A lysine on a loop of the target lay at the center of the binding site, paired with a glutamate of the starting binder and surrounded by its phenylalanine and methionine side chains. The target was a DUF4377 domain-containing protein from Bacteroidales, and the site was made up almost entirely of loops.

Target sequence, possibly a single domain: MKTKLFLSLFALLALTGCLDDDTPEDKVETVNVAISAMTYIDSPGMENYPMEGLWAKVGNDADYQFLHFQEIEGFTFEPGYAYELQVERTTFSNPPADASRYGYKLIDERSKQPVECTRETTHLYVSAETGSYDWGIPQTDDAPCMRIRESENEDWTNVPFNKIIGFTYEKGNAYELSVEKITLDTQPTDDRCQTVQYVLREIISQTR

Starting design, a 71-residue minibinder: MRERLKKRLLEIQAELHDKEDKAFFLYYVPQYTPQHHKDVNADKLTEEQLETILRYVEKFLRDMAEERARR

Folding the sequences together gives this model.
Amino acid sequence: MKTKLFLSLFALLALTGCLDDDTPEDKVETVNVAISAMTYIDSPGMENYPMEGLWAKVGNDADYQFLHFQEIEGFTFEPGYAYELQVERTTFSNPPADASRYGYKLIDERSKQPVECTRETTHLYVSAETGSYDWGIPQTDDAPCMRIRESENEDWTNVPFNKIIGFTYEKGNAYELSVEKITLDTQPTDDRCQTVQYVLREIISQTR
Amino acid sequence: MRERLKKRLLEIQAELHDKEDKAFFLYYVPQYTPQHHKDVNADKLTEEQLETILRYVEKFLRDMAEERARR
């Protein structure tokens, strides 16, 4: 039995009716979560660094919200699908300031439905030099990001470092990739909703 | 072992001052619930995750130090 395990379990106690000596208990409940086939670009926390993630509707909420791709333990997002999930949500009784009050663990993937989309294998070039992400809001500061393009004759497009699923970018390397490009046949409702998604198939070349 | 790796990761973060170095640090560190901030939420990382993150972060910093030395 490892000391690390005990400390982790202590921090994530479920509501069971056990007597804790002096702290409010975390609340544990089952919620439904709808996962959009569109992804979303947001800046988690107070930094303005862009990240792509899930576009999720949690429980009976009226609106969709950003969740990191890793935020629902046990769930792996696949482009081209929309999901209905059954999720264990823990509401932490004493979260850190400005931190999420919630933890999520997948109970059951109730549905995984393909959406109308085009799938194609294509080349993608990644620049050795980083770009500056444009949030489209006049008073936001620049943020470092990845630069990609689909042909050598195109201008670079600035994207989050995690735009290409299955790919880990290393600064100073120029890449030529083979990717699956998924283009959703869906009208986005928000400028940050992403209807184009990339999945790495092969690193064709990598040059420092 | 996990606590040593966590301490190392937090020490690296505290010594970073370059905006781009910070961006890459936050890119290599997976962020979990609760909500993500500019500080690393290392308490939610397993030993294996910490080992992977540190491999990428330390390689990145080494590569940048070499690049800066060539100027």
């Amino acid at each position: 039995m490892k000391t690390k395990l005990f400390l982790s379990l202590f921090a994530l106690l479920a509501l069971t009716g056990c007597l804790d000596d002096d702290t409010p208990e975390d609340k544990v409940e089952t919620v439904n979560v709808a996962i959009s086939a569109m992804t979303y670009i947001d800046s988690p926390g107070m930094e303005n660094y862009p990240m792509e993630g899930l576009w999720a509707k949690v429980g009976n909420d009226a609106d969709y919200q950003f969740l990191h791709f890793q935020e629902i333990e046990g769930f792996t997002f696949e482009p081209g699908y929309a999901y209905e999930l059954q999720v264990e949500r823990t509401t932490f009784s004493n979260p850190p300031a400005d931190a999420s009050r919630y933890g999520y663990k997948l109970i059951d993937e109730r549905s995984k439905q393909p959406v109308e989309c085009t799938r194609e294998t294509t080349h993608l070039y990644v620049s050795a030099e980083t770009g500056s992400y444009d949030w489209g809001i006049p008073q936001t500061d620049d943020a470092p990001c990845m630069r990609i393009r689909e042909s050598e004759n195109e201008d670079w497009t600035n994207v989050p470092f995690n735009k290409i699923i299955g790919f880990t970018y290393e600064k100073g390397n120029a890449y030529e990739l083979s990717v699956e490009k998924i283009t959703l046949d869906t009208q986005p409702t928000d400028d940050r909703c992403q209807t184009v998604q990339y999945v790495l198939r092969e690193i064709i070349s990598q040059t420092r | 072992m996990r606590e040593r790796l966590k301490k190392r990761l937090l020490e690296i973060q505290a010594e970073l001052h370059d905006k781009e170095d910070k961006a890459f640090f936050l890119y290599y560190v997976p962020q979990y619930t609760p909500q993500h901030h500019k500080d690393v939420n290392a308490d939610k990382l397993t030993e294996e995750q910490l080992e992977t993150i540190l491999r990428y972060v330390e390689k990145f910093l080494r590569d940048m130090a070499e690049e800066r030395a060539r100027r």

Variants were ranked against the baseline, the best design up to that point, and every substitution was in the binder. All structures and outcomes were computed, and none was tested experimentally.

## Round 1: Glu3Gln and Ala23Leu

Glu3Gln changed a helix 1 residue with no steady target contact, while Ala23Leu enlarged a helix 2 residue resting on target Tyr49 and Pro144. The pair was predicted to be strongly deleterious. The binder could no longer be placed reliably. Crowding by leucine is a plausible cause, although neither substitution was tested alone.

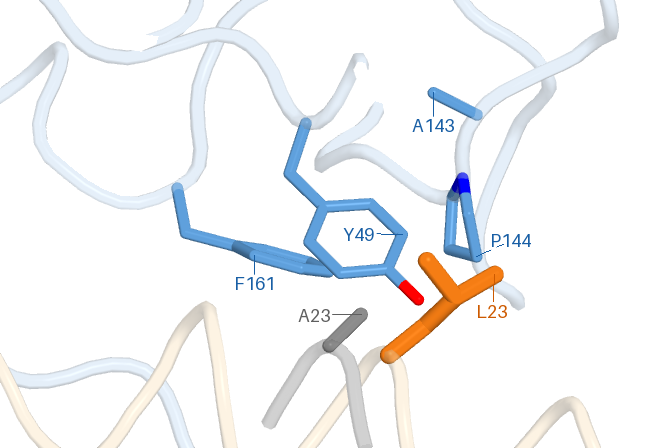
Ala23Leu laid onto the earlier pose, with the old side chain gray, the new one orange, and target Tyr49, Ala143, Pro144 and Phe161 blue. These views use one predicted model apiece and draw its polar contacts as dashes; the discussion ignores those that don't recur across predictions.

## Round 2: Glu20Ile and Lys59Gln

Glu20Ile replaced a helix 2 residue that hydrogen-bonded to target Thr130 and formed a salt bridge with the central lysine, Lys171. Lys59Gln replaced the helix 3 partner of target Glu170. Predicted affinity was much lower, and no dependable binding mode emerged. Removing both charge pairs while placing a branched hydrocarbon among polar groups may have been too costly.

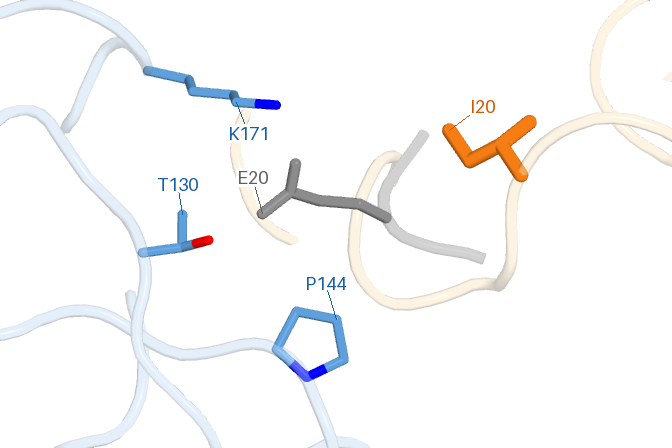
Glu20Ile laid onto the earlier pose, beside target Thr130, Pro144 and Lys171.

## Round 3: Phe24Ile and His37Gly

Phe24Ile removed a helix 2 ring set among target Thr130, Phe161, Tyr169 and Lys171. His37Gly removed a loop side chain that hydrogen-bonded to the target backbone at Asp98 and Ala99. The combination was computed to be highly unfavorable, leaving the binder's position uncertain. Isoleucine may fill the ring's space poorly, and glycine may loosen the loop, but their effects could not be separated.

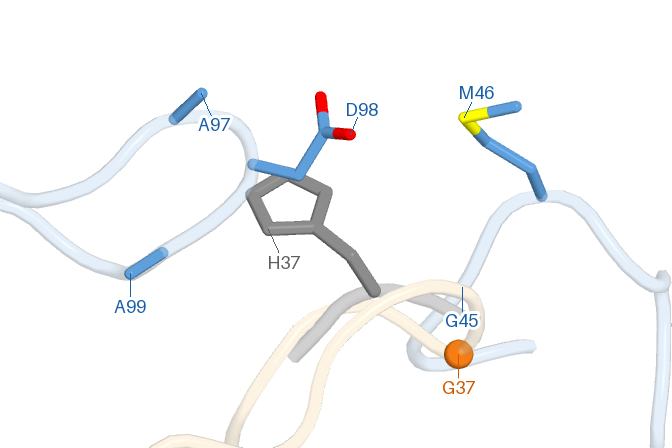
His37Gly near target Met46, Asp98 and Ala99.

## Round 4: Tyr28Lys and Tyr32Phe

Tyr28Lys and Tyr32Phe both altered helix 2. Tyr28 lay against target Thr168 and hydrogen-bonded to the backbone of target Tyr169, whereas Tyr32 only grazed target Gln70. The predicted effect was strongly negative, with no trustworthy model of the complex. The more closely engaged Tyr28 seems the likelier source of the loss, though it was not isolated.

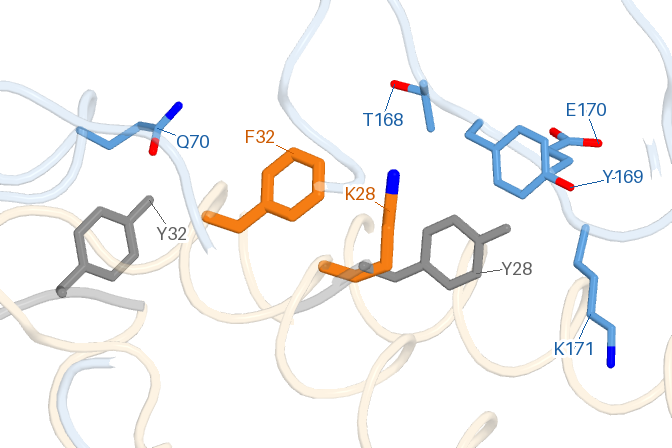
Tyr28Lys and Tyr32Phe with target Gln70, Thr168 and Tyr169.

## Round 5: Lys38Arg

Lys38Arg exchanged one basic residue for another at a loop position touching target Glu47. It was predicted to be beneficial and entered the baseline. The arginine formed a salt bridge with target Asp98, which its longer reach and broad guanidinium group may have made accessible in this pose.

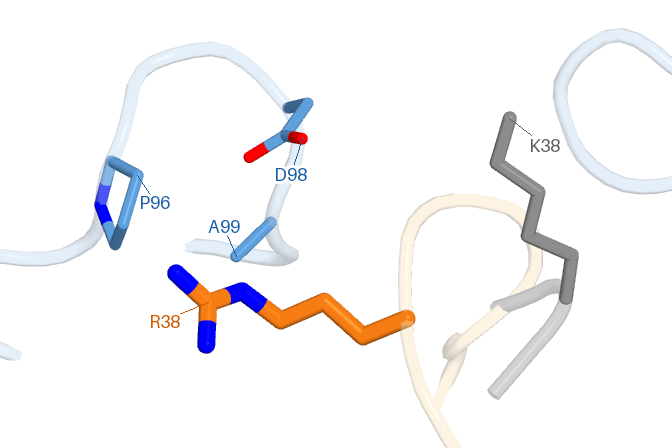
Lys38Arg near target Pro96, Asp98 and Ala99, with the old binder laid onto the new pose.

## Round 6: Leu26Tyr and Phe60Tyr

Leu26Tyr changed a helix 2 contact with target Tyr49, and Phe60Tyr a helix 3 contact with target Lys171. The modelled interface improved, and both were carried forward. Each tyrosine kept its predecessor's partner, while binder Pro34 lost contact with target Glu71. Aromatic packing at position 26 or a more polar ring beside the lysine might have helped, but the contacts did not settle the cause.

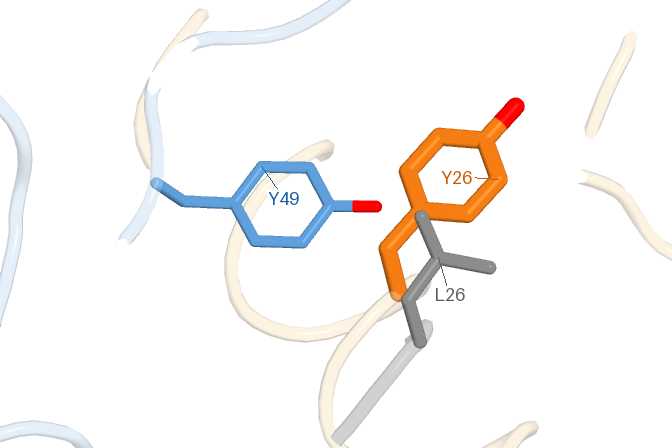
Leu26Tyr beside target Tyr49.

## Round 7: Glu20Gln and Gln35Asn

Glu20Gln removed the charge from the residue contacting target Thr130, Pro144 and Lys171. Gln35Asn shortened a loop residue hydrogen-bonded to the backbone of target Tyr104. The pair was predicted to be neutral, so the baseline stood. Gln20 retained only packing against the lysine, and Asn35 had no persistent partner. The lost salt bridge and hydrogen bonds therefore appeared dispensable in this background.

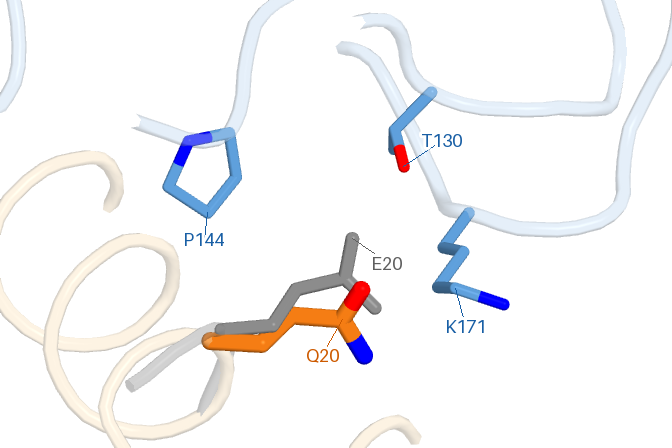
Glu20Gln with target Thr130, Pro144 and Lys171.

## Round 8: Tyr56Arg

Tyr56Arg replaced a helix 3 ring lying across target Thr168 and Glu170. It was computed to be very unfavorable. Arginine still touched the threonine and even formed a salt bridge with the glutamate. A flexible charged chain, which is costly to order and strip of water, probably could not stand in for the flat ring.

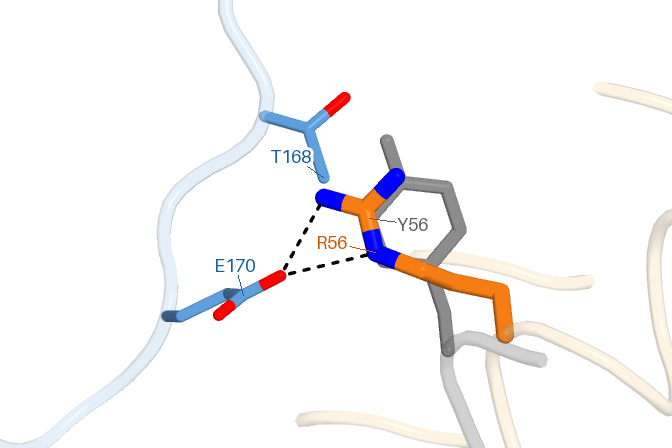
Tyr56Arg beside target Thr168 and Glu170.

## Round 9: Ala23Glu and Asp63Ala

Ala23Glu introduced an acid where alanine touched target Pro144, and Asp63Ala removed a helix 3 salt bridge to target Arg208. Predicted affinity was far lower, and the binder had no well-defined placement. As in round 1, a larger residue at position 23 may not have fitted, although the missing salt bridge could also have mattered.

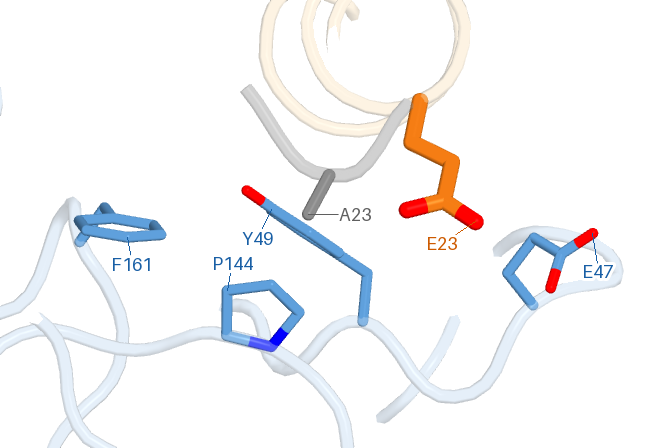
Ala23Glu among target Glu47, Tyr49, Pro144 and Phe161.

## Round 10: Gln31Met and Tyr56Phe

Gln31Met changed a helix 2 residue that brushed target Gln70 and Phe167. Tyr56Phe took the hydroxyl off the ring covering target Thr168 and Glu170. The predicted effect was negligible, and neither was kept. Met31 only skimmed target Gln70, while Phe56 preserved the tyrosine's contacts. Together with round 8, this suggested that the ring mattered more than its hydroxyl.

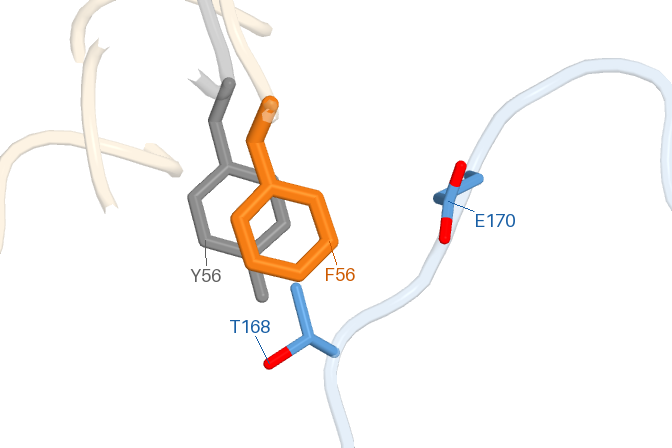
Tyr56Phe beside target Thr168 and Glu170.

## Round 11: Gln35Val and Arg38Lys

Gln35Val removed the side chain bonded to the backbone of target Tyr104. Arg38Lys restored the original lysine in place of an arginine that by then rested on target Ala99. Predicted affinity was higher, and both joined the baseline.

The Val35 backbone hydrogen-bonded to target His68, and Lys38 lay against target Met46. Binder Pro34 gained contact with target His68 and Gln70, and the Gln31 backbone bonded to the latter, while Glu20 stopped packing against target Thr130. The loop seems to have settled into a better arrangement, though neither substitution could be credited alone.

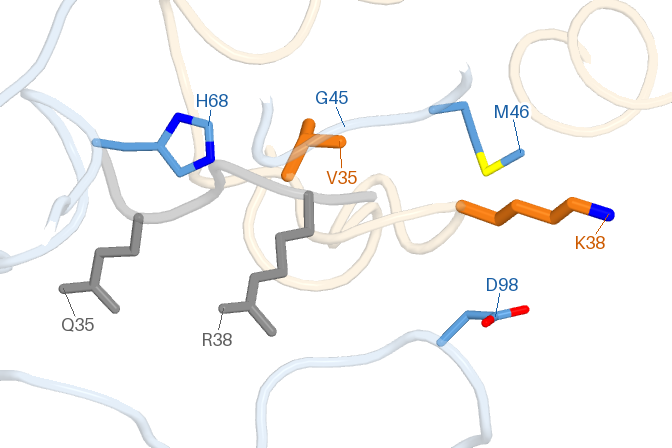
Gln35Val and Arg38Lys near target Met46, His68 and Asp98, with the old binder laid onto the new pose.

## Round 12: Asp39Tyr

Asp39Tyr enlarged a loop residue touching target Ala99. The modelled interface deteriorated sharply. The tyrosine reached target Pro96, Asp98 and Ala99, but binder Lys19 lost its hold on target Tyr49, and Phe24 left target Thr130. The added loop contacts may have come at the expense of how helix 2 was seated.

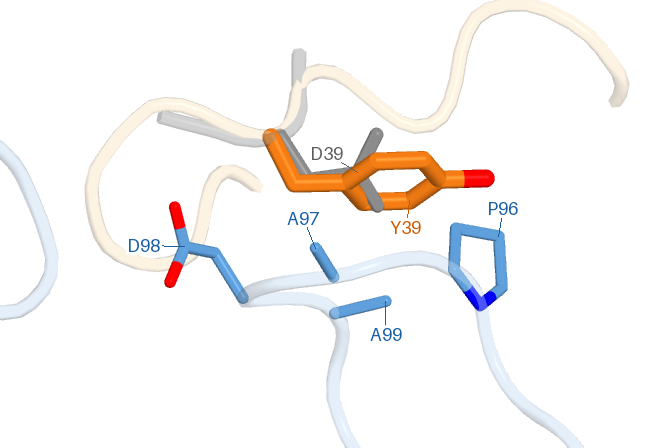
Asp39Tyr with target Pro96, Ala97, Asp98 and Ala99.

## Round 13: Tyr27Ile

Tyr27Ile replaced a helix 2 residue nestled against target Phe161, Asn162 and Tyr169 and hydrogen-bonded to the backbone of the last. It was predicted to be severely deleterious. Isoleucine kept only target Phe161. Binder Gln31 gained a hydrogen bond to target Thr168, but contacts elsewhere with target Met46 and Tyr49 were lost. The shorter side chain, lacking both ring and hydroxyl, probably anchored the helix poorly.

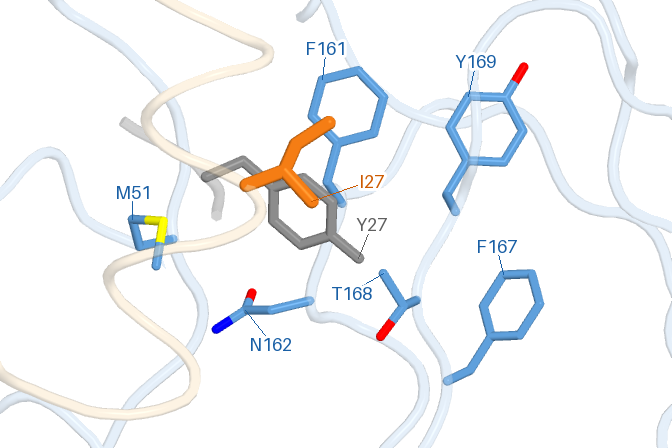
Tyr27Ile among target Phe161, Asn162, Phe167 and Tyr169.

## Round 14: His36Leu

His36Leu changed a loop residue that hydrogen-bonded to target Glu71 and touched target Ala99 and Ser100. It was computed to be unfavorable. Leucine found no lasting partner, and the binder shifted, gaining contacts with target Phe167 and Pro96 while losing others with target Met46, Tyr49 and Met51. The polar imidazole likely helped hold the loop in place.

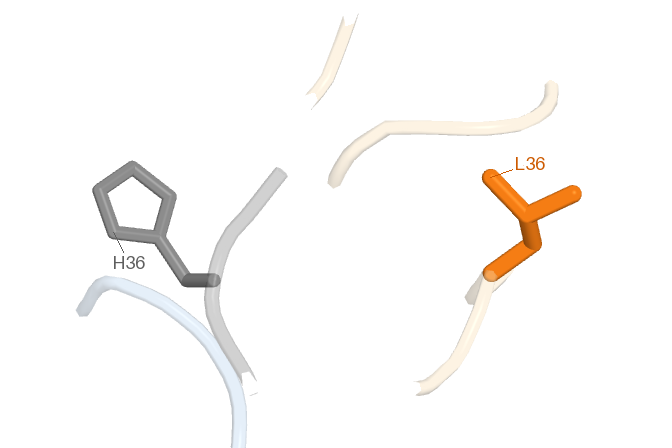
His36Leu with the old binder laid onto the new pose and no target residue near enough to be drawn.

## Round 15: Pro30Ser

Pro30Ser replaced a helix 2 proline lying against Met51, on a target strand. The predicted effect was positive, and the variant became the baseline. Serine kept that contact. Binder Glu20 regained packing against target Thr130 and His37 met target Met46, while binder Lys19 and Lys22 left target Tyr49. Removing proline may have relaxed the helix, since the local contact alone did not explain the gain.

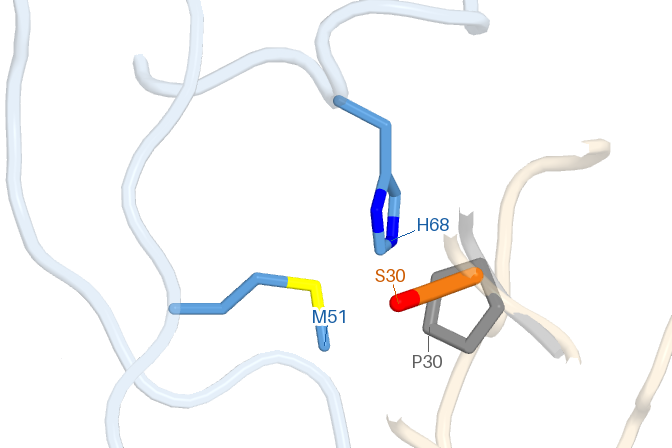
Pro30Ser near target Met51 and His68.

## Round 16: Lys38Glu

Lys38Glu reversed the charge of the loop residue resting on target Met46. Predicted affinity was essentially unchanged, and lysine was retained. Glutamate kept the contact despite lying near the like charge of target Asp98. Positive charge thus seemed unnecessary here, and the benefit of arginine in round 5 may have depended on the earlier loop arrangement.

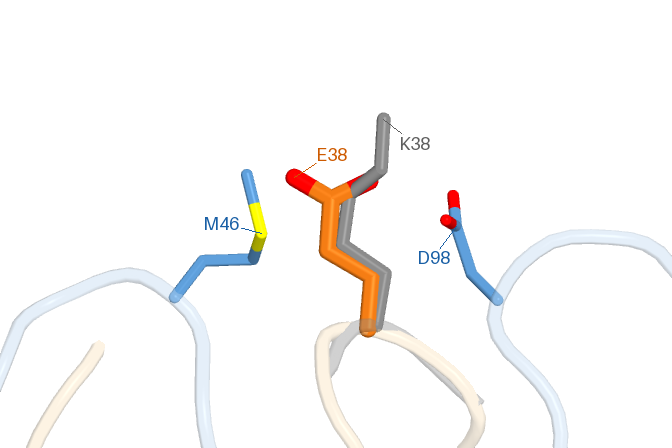
Lys38Glu with target Met46 and Asp98.

## Round 17: Gln31Asn

Gln31Asn shortened a helix 2 residue whose backbone hydrogen-bonded to target Gln70. It was predicted to be neutral and was not adopted. Asparagine kept the bond, as expected for an interaction that does not use the side chain.

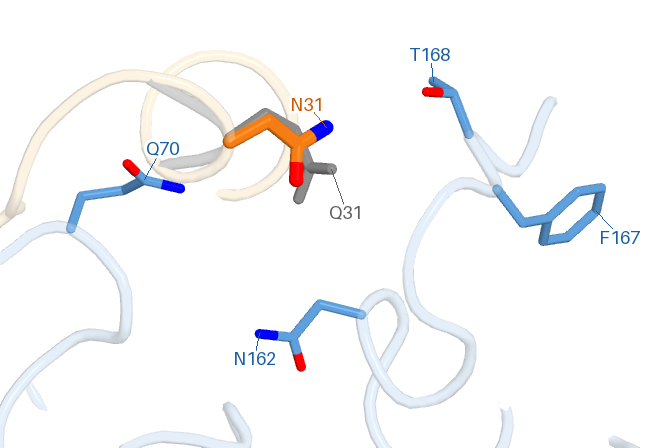
Gln31Asn near target Gln70, Asn162, Phe167 and Thr168.

## The resulting design and the target's preferences

The best design came from round 15 and was computed to be far more favorable than the start. It carried Leu26Tyr, Pro30Ser, Gln35Val and Phe60Tyr, with position 38 back at lysine, and its interface was modelled with confidence.

Final sequence: MRERLKKRLLEIQAELHDKEDKAFFYYYVSQYTPVHHKDVNADKLTEEQLETILRYVEKYLRDMAEERARR

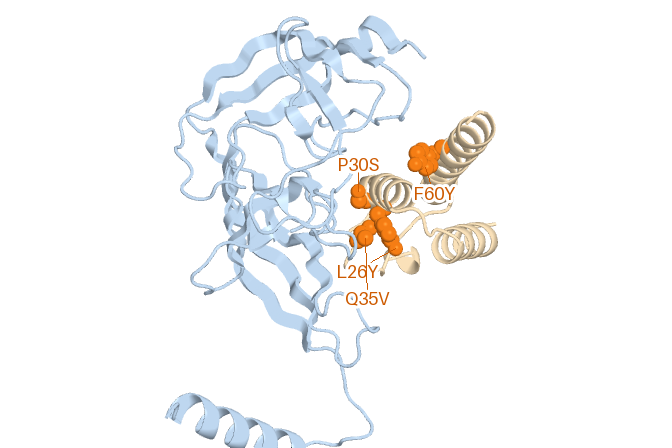
The final complex, with the target pale blue, the binder pale orange, and side chains that differ from the start as orange spheres.

The predictions favored an aromatic face against the target stretch from Phe161 to Lys171. The clearest cases were binder Tyr27, which both packed and bonded to the target backbone, and a tyrosine or phenylalanine at position 56. Paired substitutions gave less direct support for keeping Phe24, Tyr28 and a small Ala23, and for tyrosines at positions 26 and 60. Serine was preferred to proline at position 30.

In the binder loop, the predictions favored His36 for its apparent polar anchoring and Asp39 over a bulky tyrosine, with Val35 and His37 supported only by paired changes. Positions 31 and 38 were tolerant, and position 20 accepted glutamine. The salt bridges of binder Lys59 and Asp63 were never tested alone, so retaining them is the cautious choice. The predictions argued against enlarging position 23, making position 36 hydrophobic, and above all trading a well-seated aromatic ring for an aliphatic or charged chain, even one that offers a new salt bridge.